The target is a DUF732 domain-containing protein from Geodermatophilus sabuli, possibly just one domain of it: MPIPAPGQTEAEARDEAYLRILAQRPNLSTDATRLFDLADVTCRGFVTGGTGEDVAADLLDRGLSGADASFVAALATYAYCPLFFEDVVYL

The starting binder is an antibody Fv with a heavy and a light chain: VH: EVQLQQSGTVLARPGTSVKMSCKASGYTFTSYMIHWVKQRPGQGLEWIGSINPKSGKTNYKQKFKGKAKLTAVTSASTAYMEVNSLTNEDSAVYYCTRDGTLDGVSYWGQGTLVTVSA VL: DIQMTQTTSSLSASLGDRVTIGCRASQDVSNFLNWYQQKPDGAVRLLIYYADNLASGVPSRFSGSGSGTHFSLTISNLEQEDIGTYFCHQLSRRPHTFGSGTKLEIK

This is the structural model for those sequences.
């Protein structure tokens, strides 16, 4: 789980920015728990050896459009599992 | 506290190679990419490439393929860059960096000055 | 490669002024664009990340705007400490590329 260390300002800034940016997407849930779950799905998918295609498929299976799946994967990796940011595929 | 400590100034002759280091501390070295950036005197910043320190996988800007070589030693939390076949155009300050993760921070080493002269 | 263009190479302004520095990407970079300040001693500081988010510890007189291919950095109420060179930087696609920089001088 790529949860940041319990650093006060950095972890809070990251979480706040993640939610604020995703809120700009009208077709995504506004529920923070669900949005963080999408980040967890994304990062666990890569950490366990999945490809960008595997992660995209998992997000599509959760009901995201292709555009939203790509957006979420890019933002989640950038925020929470940066080693995988450039493995994201764009649908 | 996150720090990237780079090796010292290098005076080099044309045609030789230089290998410089970037020692990371204050975070999990294998969880973040290390990037390298070139700045010639009075000039802008130019991305050279990146290394995934966990896997050793590298990516280079095309002009630096074969010119620069990026490596990492995880047990020492240290990234390295070797620049070969030095010419005057390689005289620059070279930075290693670790970007932030949507958290409003970015970490830069202090830079390594390389001067190439006959 | 994505080219980042800062057409203004140097800018001279007075204390208290509002200045705007532009940056244009040759391809859509979404909002994966940062702004950096490089002080005369070479030290580099993140100012703005993800196009319009203020970095930790950066005064609120700095702001970023734009998306896709056109971006700007605005400095309101210019102060002496703002002397330096400002770079935009895209990280949407490899190679990650910088603008050529805009040197800010105070009259």
């Amino acid at each position: 789980m790529p949860i940041p260390a319990p650093g006060q300002t950095e972890a809070e800034a990251r979480d706040e920015a993640y939610l604020r940016i995703l809120a700009q997407r009208p077709n995504l849930s506004t529920d923070a728990t669900r949005l963080f779950d999408l980040a967890d799905v994304t990062c666990r998918g890569f950490v366990t050896g999945g490809t960008g295609e595997d992660v995209a498929a998992d997000l599509l299976d959760r009901g995201l459009s292709g555009a939203d799946a790509s957006f979420v994967a890019a933002l989640a990796t950038y925020a929470y599992c940066p080693l995988f940011f450039e493995d994201v595929v764009y649908l | 506290e996150v720090q990237l400590q780079q090796s010292g100034t290098v005076l080099a002759r044309p045609g030789t190679s230089v290998k410089m280091s970037c020692k990371a501390s204050g975070y999990t070295f294998t969880s973040y990419m290390i990037h390298w950036v070139k700045q010639r005197p009075g000039q802008g910043l130019e991305w050279i490439g990146s290394i995934n320190p966990k896997s050793g996988k590298t990516n280079y800007k095309q002009k630096f393929k074969g010119k620069a070589k990026l490596t990492a030693v995880t047990s020492a939390s240290t990234a390295y860059m070797e620049v070969n076949s030095l010419t005057n155009e390689d005289s620059a300050v070279y930075y290693c960096t670790r970007d932030g993760t949507l958290d409003g921070v970015s970490y830069w080493g202090q830079g390594t000055l390389v001067t190439v002269s006959a | 490669d994505i080219q980042m263009t800062q057409t203004t190479s140097s800018l001279s302004a007075s204390l208290g002024d509002r200045v705007t520095i532009g940056c244009r990407a040759s391809q859509d970079v979404s909002n994966f664009l940062n702004w950096y300040q490089q002080k005369p001693d070479g030290a580099v500081r993140l100012l703005i990340y993800y196009a319009d988010n203020l970095a930790s510890g950066v005064p609120s007189r700095f702001s970023g705007s734009g998306s896709g291919t056109h971006f700007s950095l605005t400095i309101s109420n210019l102060e002496q400490e703002d002397i330096g060179t400002y770079f935009c930087h895209q990280l949407s696609r490899r190679p990650h590329t910088f603008g050529s920089g805009t040197k800010l001088e105070i009259k």

The site is mostly helical, taking in target A17 to I21 and A74 to E86. At the outset, heavy L102 in CDR-H3 lies among target A17, Y18, I21, L75, Y78 and A79, while heavy M33 meets target L83. Light F32 rests against target A74, Y78 and F85, and light R94 and H96 engage target E86. Residues are numbered sequentially along each chain, without an antibody numbering scheme. All structures and changes in binding here are computed, and none is measured.

Q: In the first trial, is light R93L predicted to improve on the starting design?

A: Yes, it is a predicted improvement and becomes the current lead. The CDR-L3 arginine lies against target Y90, whereas the leucine finds no lasting partner. Heavy D99 gains contact with target P82, but target Y18 and Y78 lose heavy L102 and light L91, respectively. The arginine seems dispensable, though these contacts do not explain the gain.

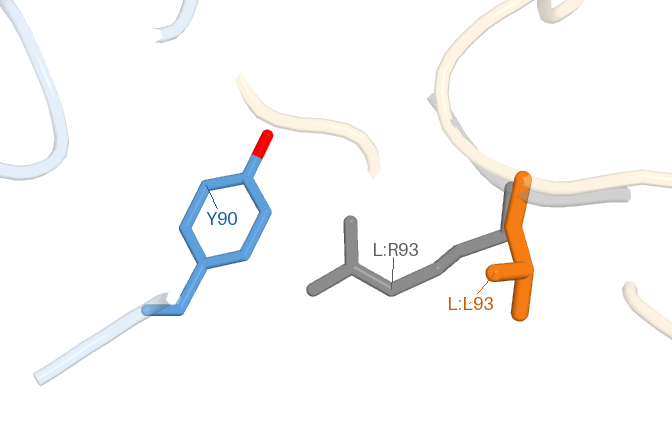
Light R93L is shown near target Y90, with the old side chain gray, the new one orange and target residues blue. In every panel, a dashed line is a polar contact in that particular model; the text goes by what most predictions agree on, which may be fewer bonds.

Q: Do heavy G100S and Y107I together weaken or strengthen the predicted grip?

A: They weaken it, and neither is kept. In CDR-H3, serine 100 forms a hydrogen bond to target Y78, which glycine only grazes. Isoleucine 107, lacking tyrosine's hydroxyl, gives up a hydrogen bond to target E10. Either substitution could be responsible.

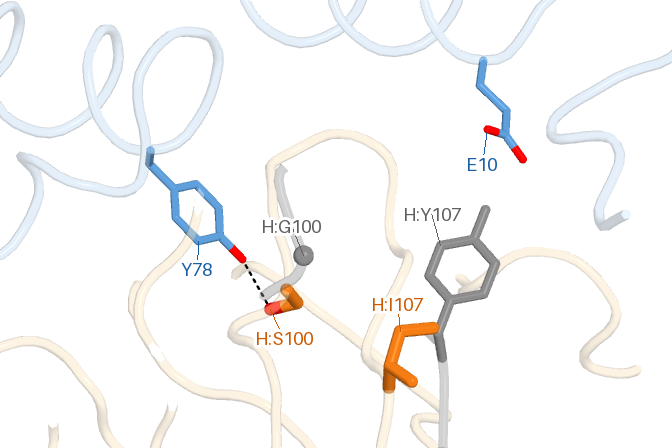
Heavy G100S and Y107I are shown with target E10 and Y78.

Q: Does light N53L make this a better binder?

A: Yes, by prediction it does, and it joins R93L in the current lead. This CDR-L2 position trades a hydrogen bond to target R20 for nonpolar contact with target P2. Elsewhere, heavy K57 gains a salt bridge to target D87, and heavy T101 shifts from target A79 to P82. Leucine suits a proline ring, but the benefit may also come from this wider resettling.

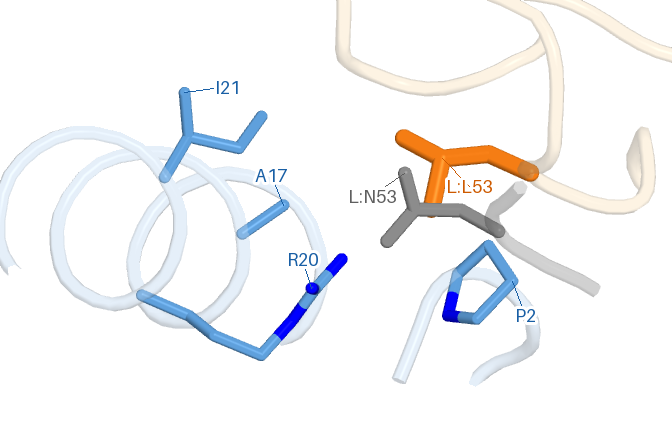
Light N53L is shown with target P2, A17, R20 and I21.

Q: Does the variant with light N34M and A55D represent an improvement in binding?

A: No, a large regression is predicted. Methionine 34 in CDR-L1 presses against target Y78, which asparagine only skims, while position 55 in CDR-L2 exchanges a faint touch on target I3 for one on M1. Light L91 loses target Y78, and light L53 loses target P2. Crowding or the new charge could be costly, but the trial cannot separate them.

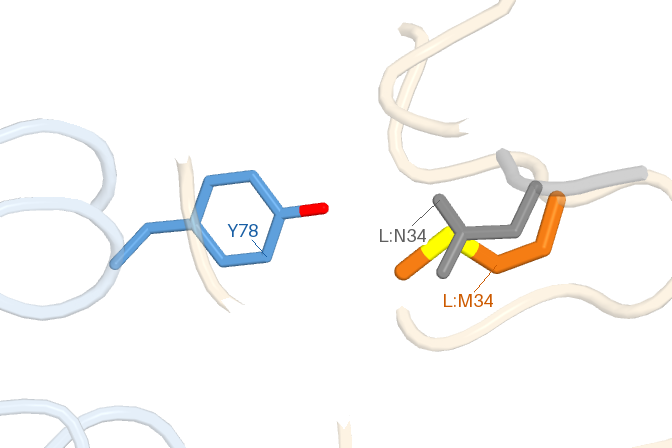
Light N34M is shown beside target Y78.

Q: What is the likely effect of heavy T101I?

A: Likely a loss in binding. Both threonine and isoleucine rest on target P82, so the contacts offer no explanation. Perhaps this part of CDR-H3 prefers threonine's smaller size or its hydroxyl.

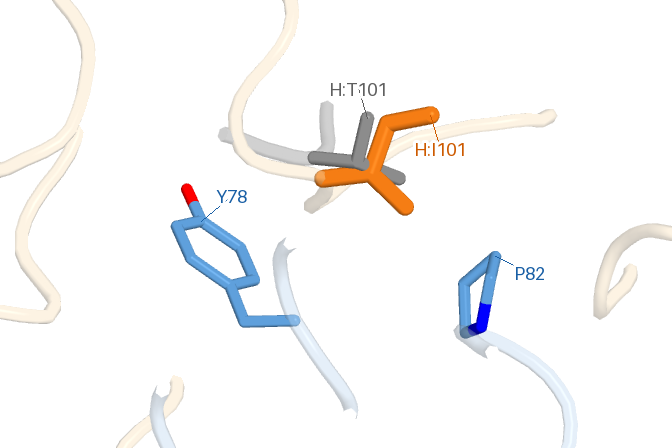
Heavy T101I is shown with target Y78 and P82.

Q: Is light L54I predicted to improve on the current lead?

A: No, the two are roughly equal, so leucine stays. This CDR-L2 leucine touches target P2 and I3, and isoleucine touches M1 and I3. One hydrophobic side chain appears to stand in for the other along the target's N-terminus.

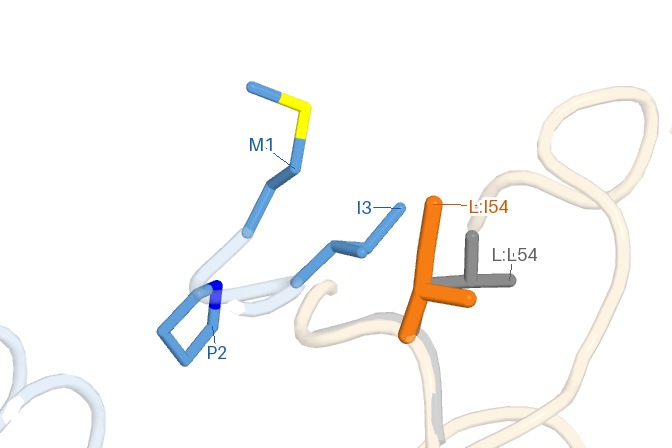
Light L54I is shown with target M1, P2 and I3.

Q: Does light L54S weaken or strengthen the grip?

A: Neither, the predicted grip is essentially unchanged, and the current lead stands. Serine keeps target I3 but lets go of P2. Heavy D103 gains a backbone hydrogen bond with target M1, while light R94 loses its salt bridge to target E86. Together with the isoleucine result, this suggests that position 54 needs little hydrophobic bulk.

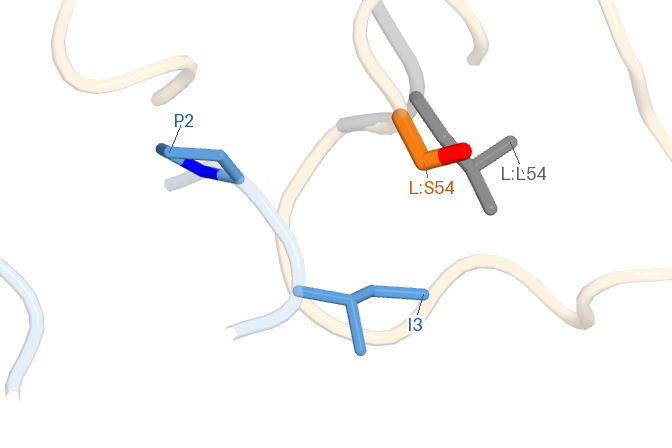
Light L54S is shown with target P2 and I3.

Q: Does heavy D103K make this a better binder?

A: No, a far worse one is predicted. The CDR-H3 aspartate sits at the fringe of target E10 and R14. Lysine lies against R14, bringing positive charges together, and light Y50 and L53 lose target Y78 and P2, respectively. Repulsion plausibly contributes, as may the longer side chain.

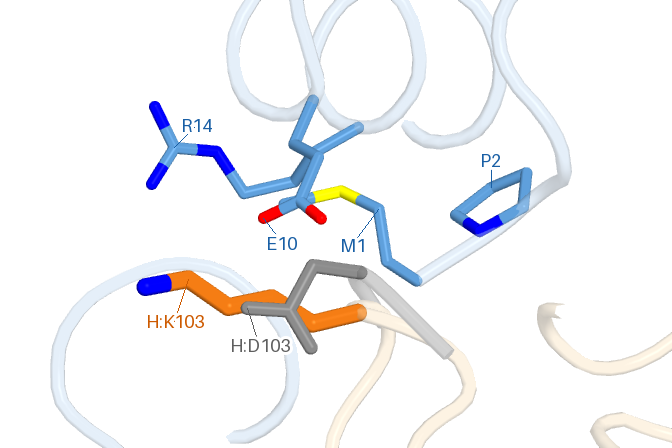
Heavy D103K is shown with target M1, P2, E10 and R14.

Q: Does heavy G100F represent an improvement in binding?

A: No, it is a predicted regression. Despite its ring, phenylalanine makes only the same glancing contact with target Y78 as glycine. Heavy L102 regains target I21, but light Y50, L53 and L54 lose contacts. The added bulk may unsettle the neighboring loop while offering little itself.

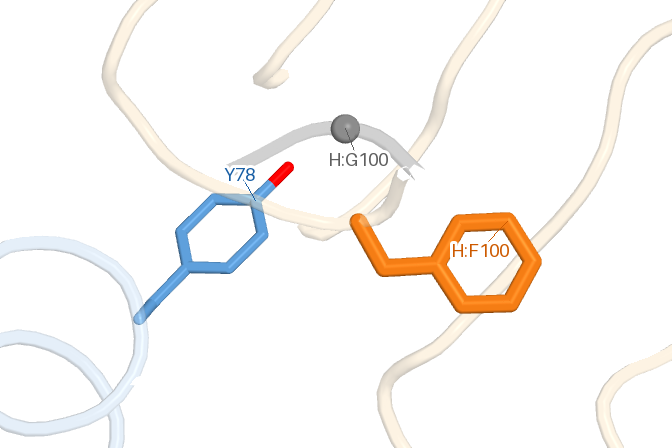
Heavy G100F is shown beside target Y78.

Q: What is the likely effect of heavy D103Y?

A: Likely a large loss in binding. Tyrosine makes fuller contact with target E10 and R14 than aspartate does, and light S56 loses its hydrogen bond to E10. Tyrosine is uncharged, so repulsion cannot account for both results at 103. The shared cause may be greater size or the removal of a negative charge near R14.

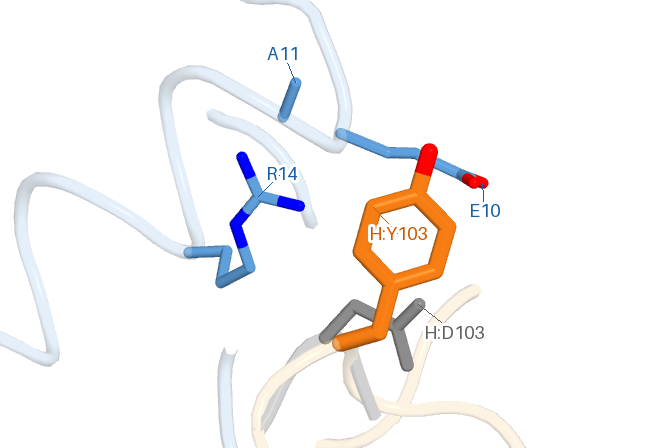
Heavy D103Y is shown with target E10, A11 and R14.

Q: Is heavy L102S predicted to improve on the current lead?

A: No, it is a long step backward. Leucine nestles among target A17, Y18, L75, Y78 and A79, and shares a backbone hydrogen bond with Y78. The serine variant cannot be placed reliably on the target, so its contacts are unknown. A small polar side chain presumably leaves this hydrophobic pocket unfilled.

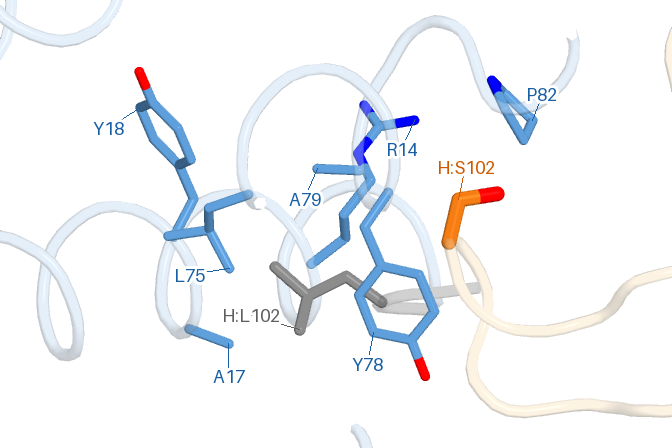
Heavy L102S is laid onto the earlier design's pose, with target R14, A17, Y18, L75, Y78, A79 and P82.

Q: Does light L53V weaken or strengthen the predicted grip?

A: It weakens it greatly. Valine still touches target P2, but light Y50 loses target Y78, light L91 loses target F85, and light S56 loses its bond to target E10. Since leucine outperforms both asparagine and valine, this position may need reach and shape as well as hydrophobicity.

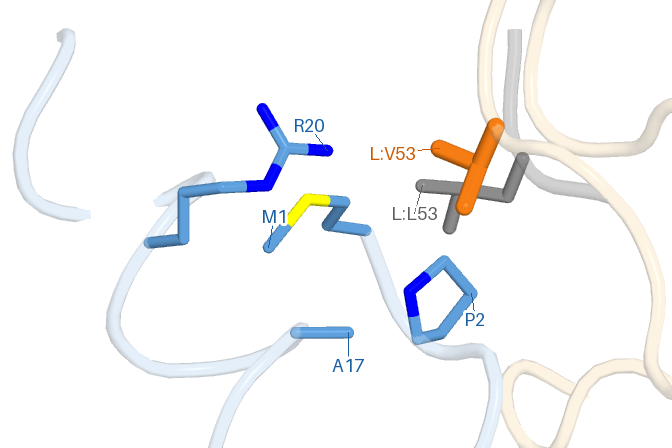
Light L53V is shown with target M1, P2, A17 and R20.

Q: Does heavy P53V make this a better binder?

A: No, it is no different in prediction, and proline stays. Both residues merely brush target L83 from CDR-H2, so little of the interface seems to depend on the choice.

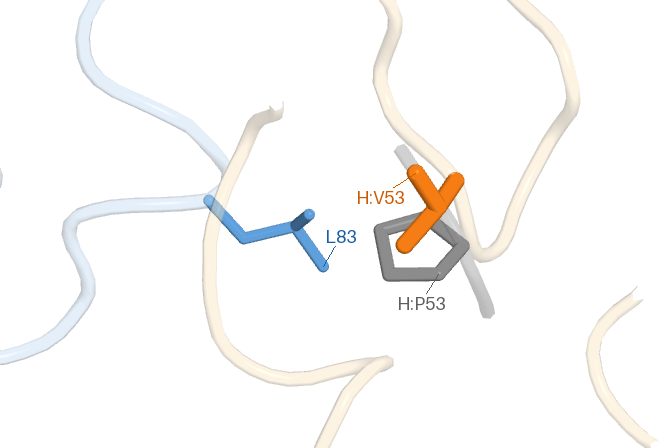
Heavy P53V is shown near target L83.

Q: Do heavy L102W and light A55I together represent an improvement in binding?

A: No, a large regression is predicted, and the variant's position on the target is too uncertain to read contacts from. Tryptophan replaces the leucine in the hydrophobic pocket, and isoleucine replaces an alanine that just reaches target I3. The ring may be too big, but the light substitution could also be responsible.

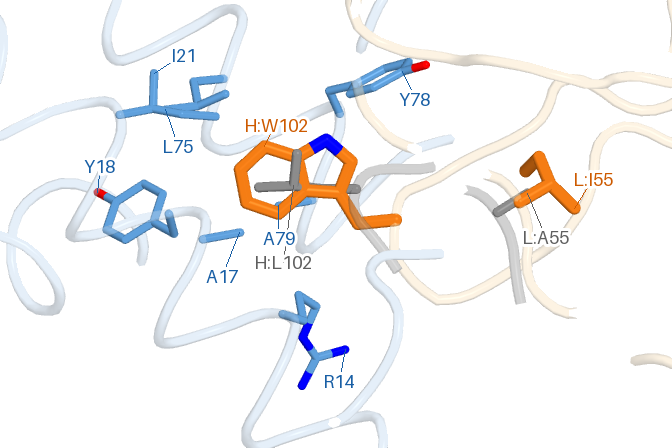
Heavy L102W and light A55I are shown with target R14, A17, Y18, I21, L75, Y78 and A79.

Q: What is the likely effect of light N34Q?

A: Likely no real change, so asparagine stays. Both amides only skim target Y78. Light Y49 and heavy D103 gain hydrogen bonds to the backbone of target M1, while heavy L102 loses target L75, light L53 loses target P2, and light S56 loses target E10. These changes may offset one another. The last two also occur in much poorer variants, so they alone cannot explain those outcomes.

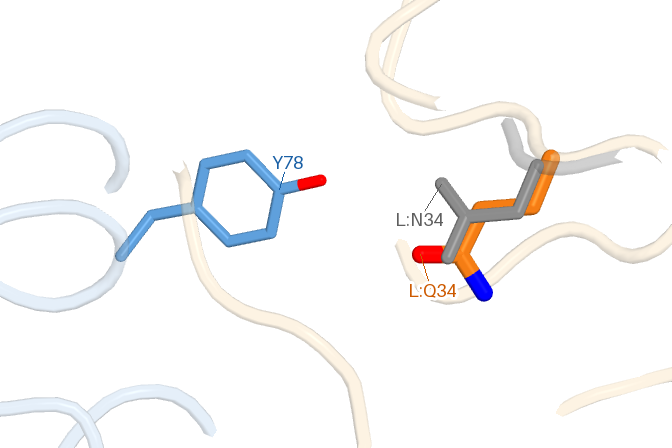
Light N34Q is shown beside target Y78.

Q: Is light D52S predicted to improve on the current lead?

A: No, they are roughly equal, and aspartate stays. Neither side chain makes lasting contact with the target from this CDR-L2 position, which probably explains why removing the charge matters so little.

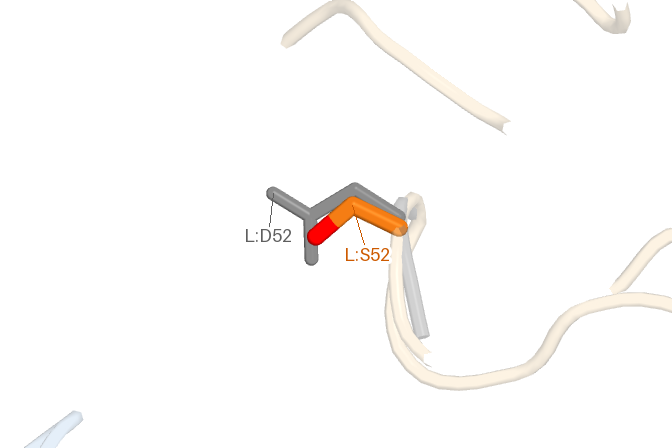
Light D52S is shown with no target residue close enough to draw.

Q: Does heavy G100Y weaken or strengthen the predicted grip?

A: It weakens it. Tyrosine reaches target P82 as well as Y78, but touches both only lightly, and light S56 loses its bond to target E10. Every variant that replaces this glycine fares worse, although serine comes with a second substitution. CDR-H3 may need glycine's compactness or backbone freedom here.

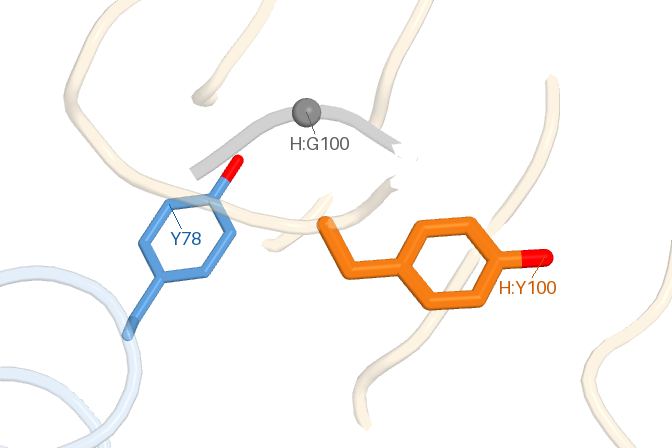
Heavy G100Y is shown beside target Y78.

Q: Do heavy M33N and G104A together make this a better binder?

A: Yes, by prediction they do, and both enter the current lead. In CDR-H1, asparagine 33 preserves methionine's contact with target L83 and adds hydrogen bonds to the backbone of target P82 and L83. In CDR-H3, alanine 104 grazes target M1, where glycine has no stable contact. Heavy H35 and K57 settle against target E86 and D87, respectively, although heavy D99 now sits near E86, a fellow acid. The amide's bonds are an appealing explanation, but neither substitution is tried alone.

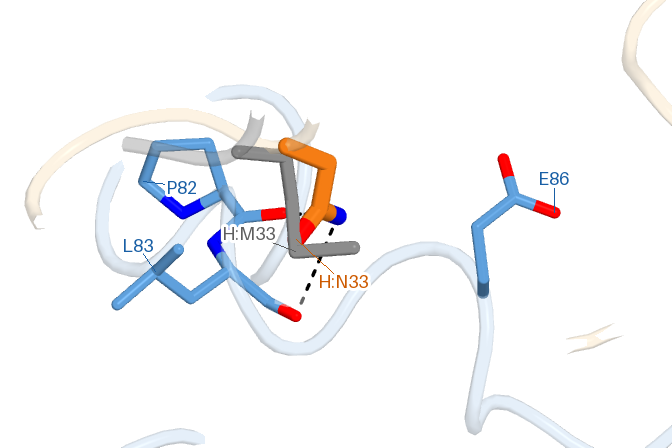
Heavy M33N is shown with target P82, L83 and E86.

The best design overall carries light R93L and N53L with heavy M33N and G104A, and is predicted to bind far better than the start: VH: EVQLQQSGTVLARPGTSVKMSCKASGYTFTSYNIHWVKQRPGQGLEWIGSINPKSGKTNYKQKFKGKAKLTAVTSASTAYMEVNSLTNEDSAVYYCTRDGTLDAVSYWGQGTLVTVSA VL: DIQMTQTTSSLSASLGDRVTIGCRASQDVSNFLNWYQQKPDGAVRLLIYYADLLASGVPSRFSGSGSGTHFSLTISNLEQEDIGTYFCHQLSLRPHTFGSGTKLEIK

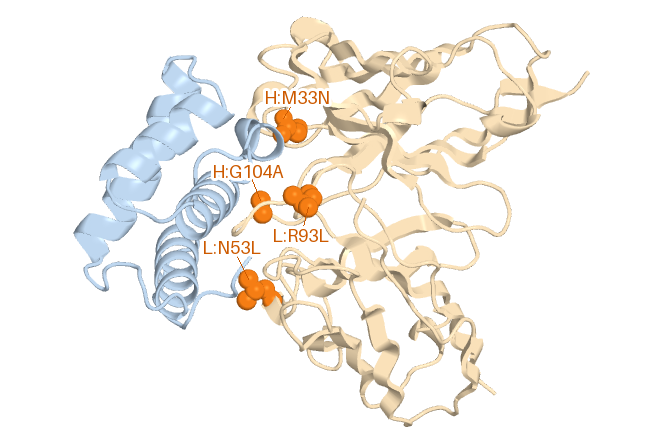
The final complex is shown with the target pale blue, the binder pale orange and the side chains that differ from the start as orange spheres.

What does this target want from a binder? The predictions favor leucine at heavy 102, filling the pocket formed by target A17, Y18, Y78 and A79. Around it, they favor glycine at heavy 100, threonine at 101 against target P82, and aspartate at 103, which forms a salt bridge with target R14 in the confidently modelled final complex. They also favor asparagine at heavy 33, bonding to the target backbone, in combination with alanine at heavy 104.

On the light chain, the predictions favor leucine at 93, which ends up against target Y90, and at 53, even though its contact with target P2 does not persist. Aromatic light F32, Y49 and Y50 cover nonpolar target surface, while light R94 and H96 and heavy K57 serve the acidic target E86 and D87, though none of these is varied.

The changes to avoid, by these predictions, are serine at heavy 102, aromatic rings at heavy 100, isoleucine at heavy 101, lysine or tyrosine at heavy 103, and valine at light 53. Tryptophan at heavy 102 and substitutions at light 55 are suspect, but appear only in pairs. Light 52, light 54 and heavy 53 tolerate the substitutions tried, with no predicted gain.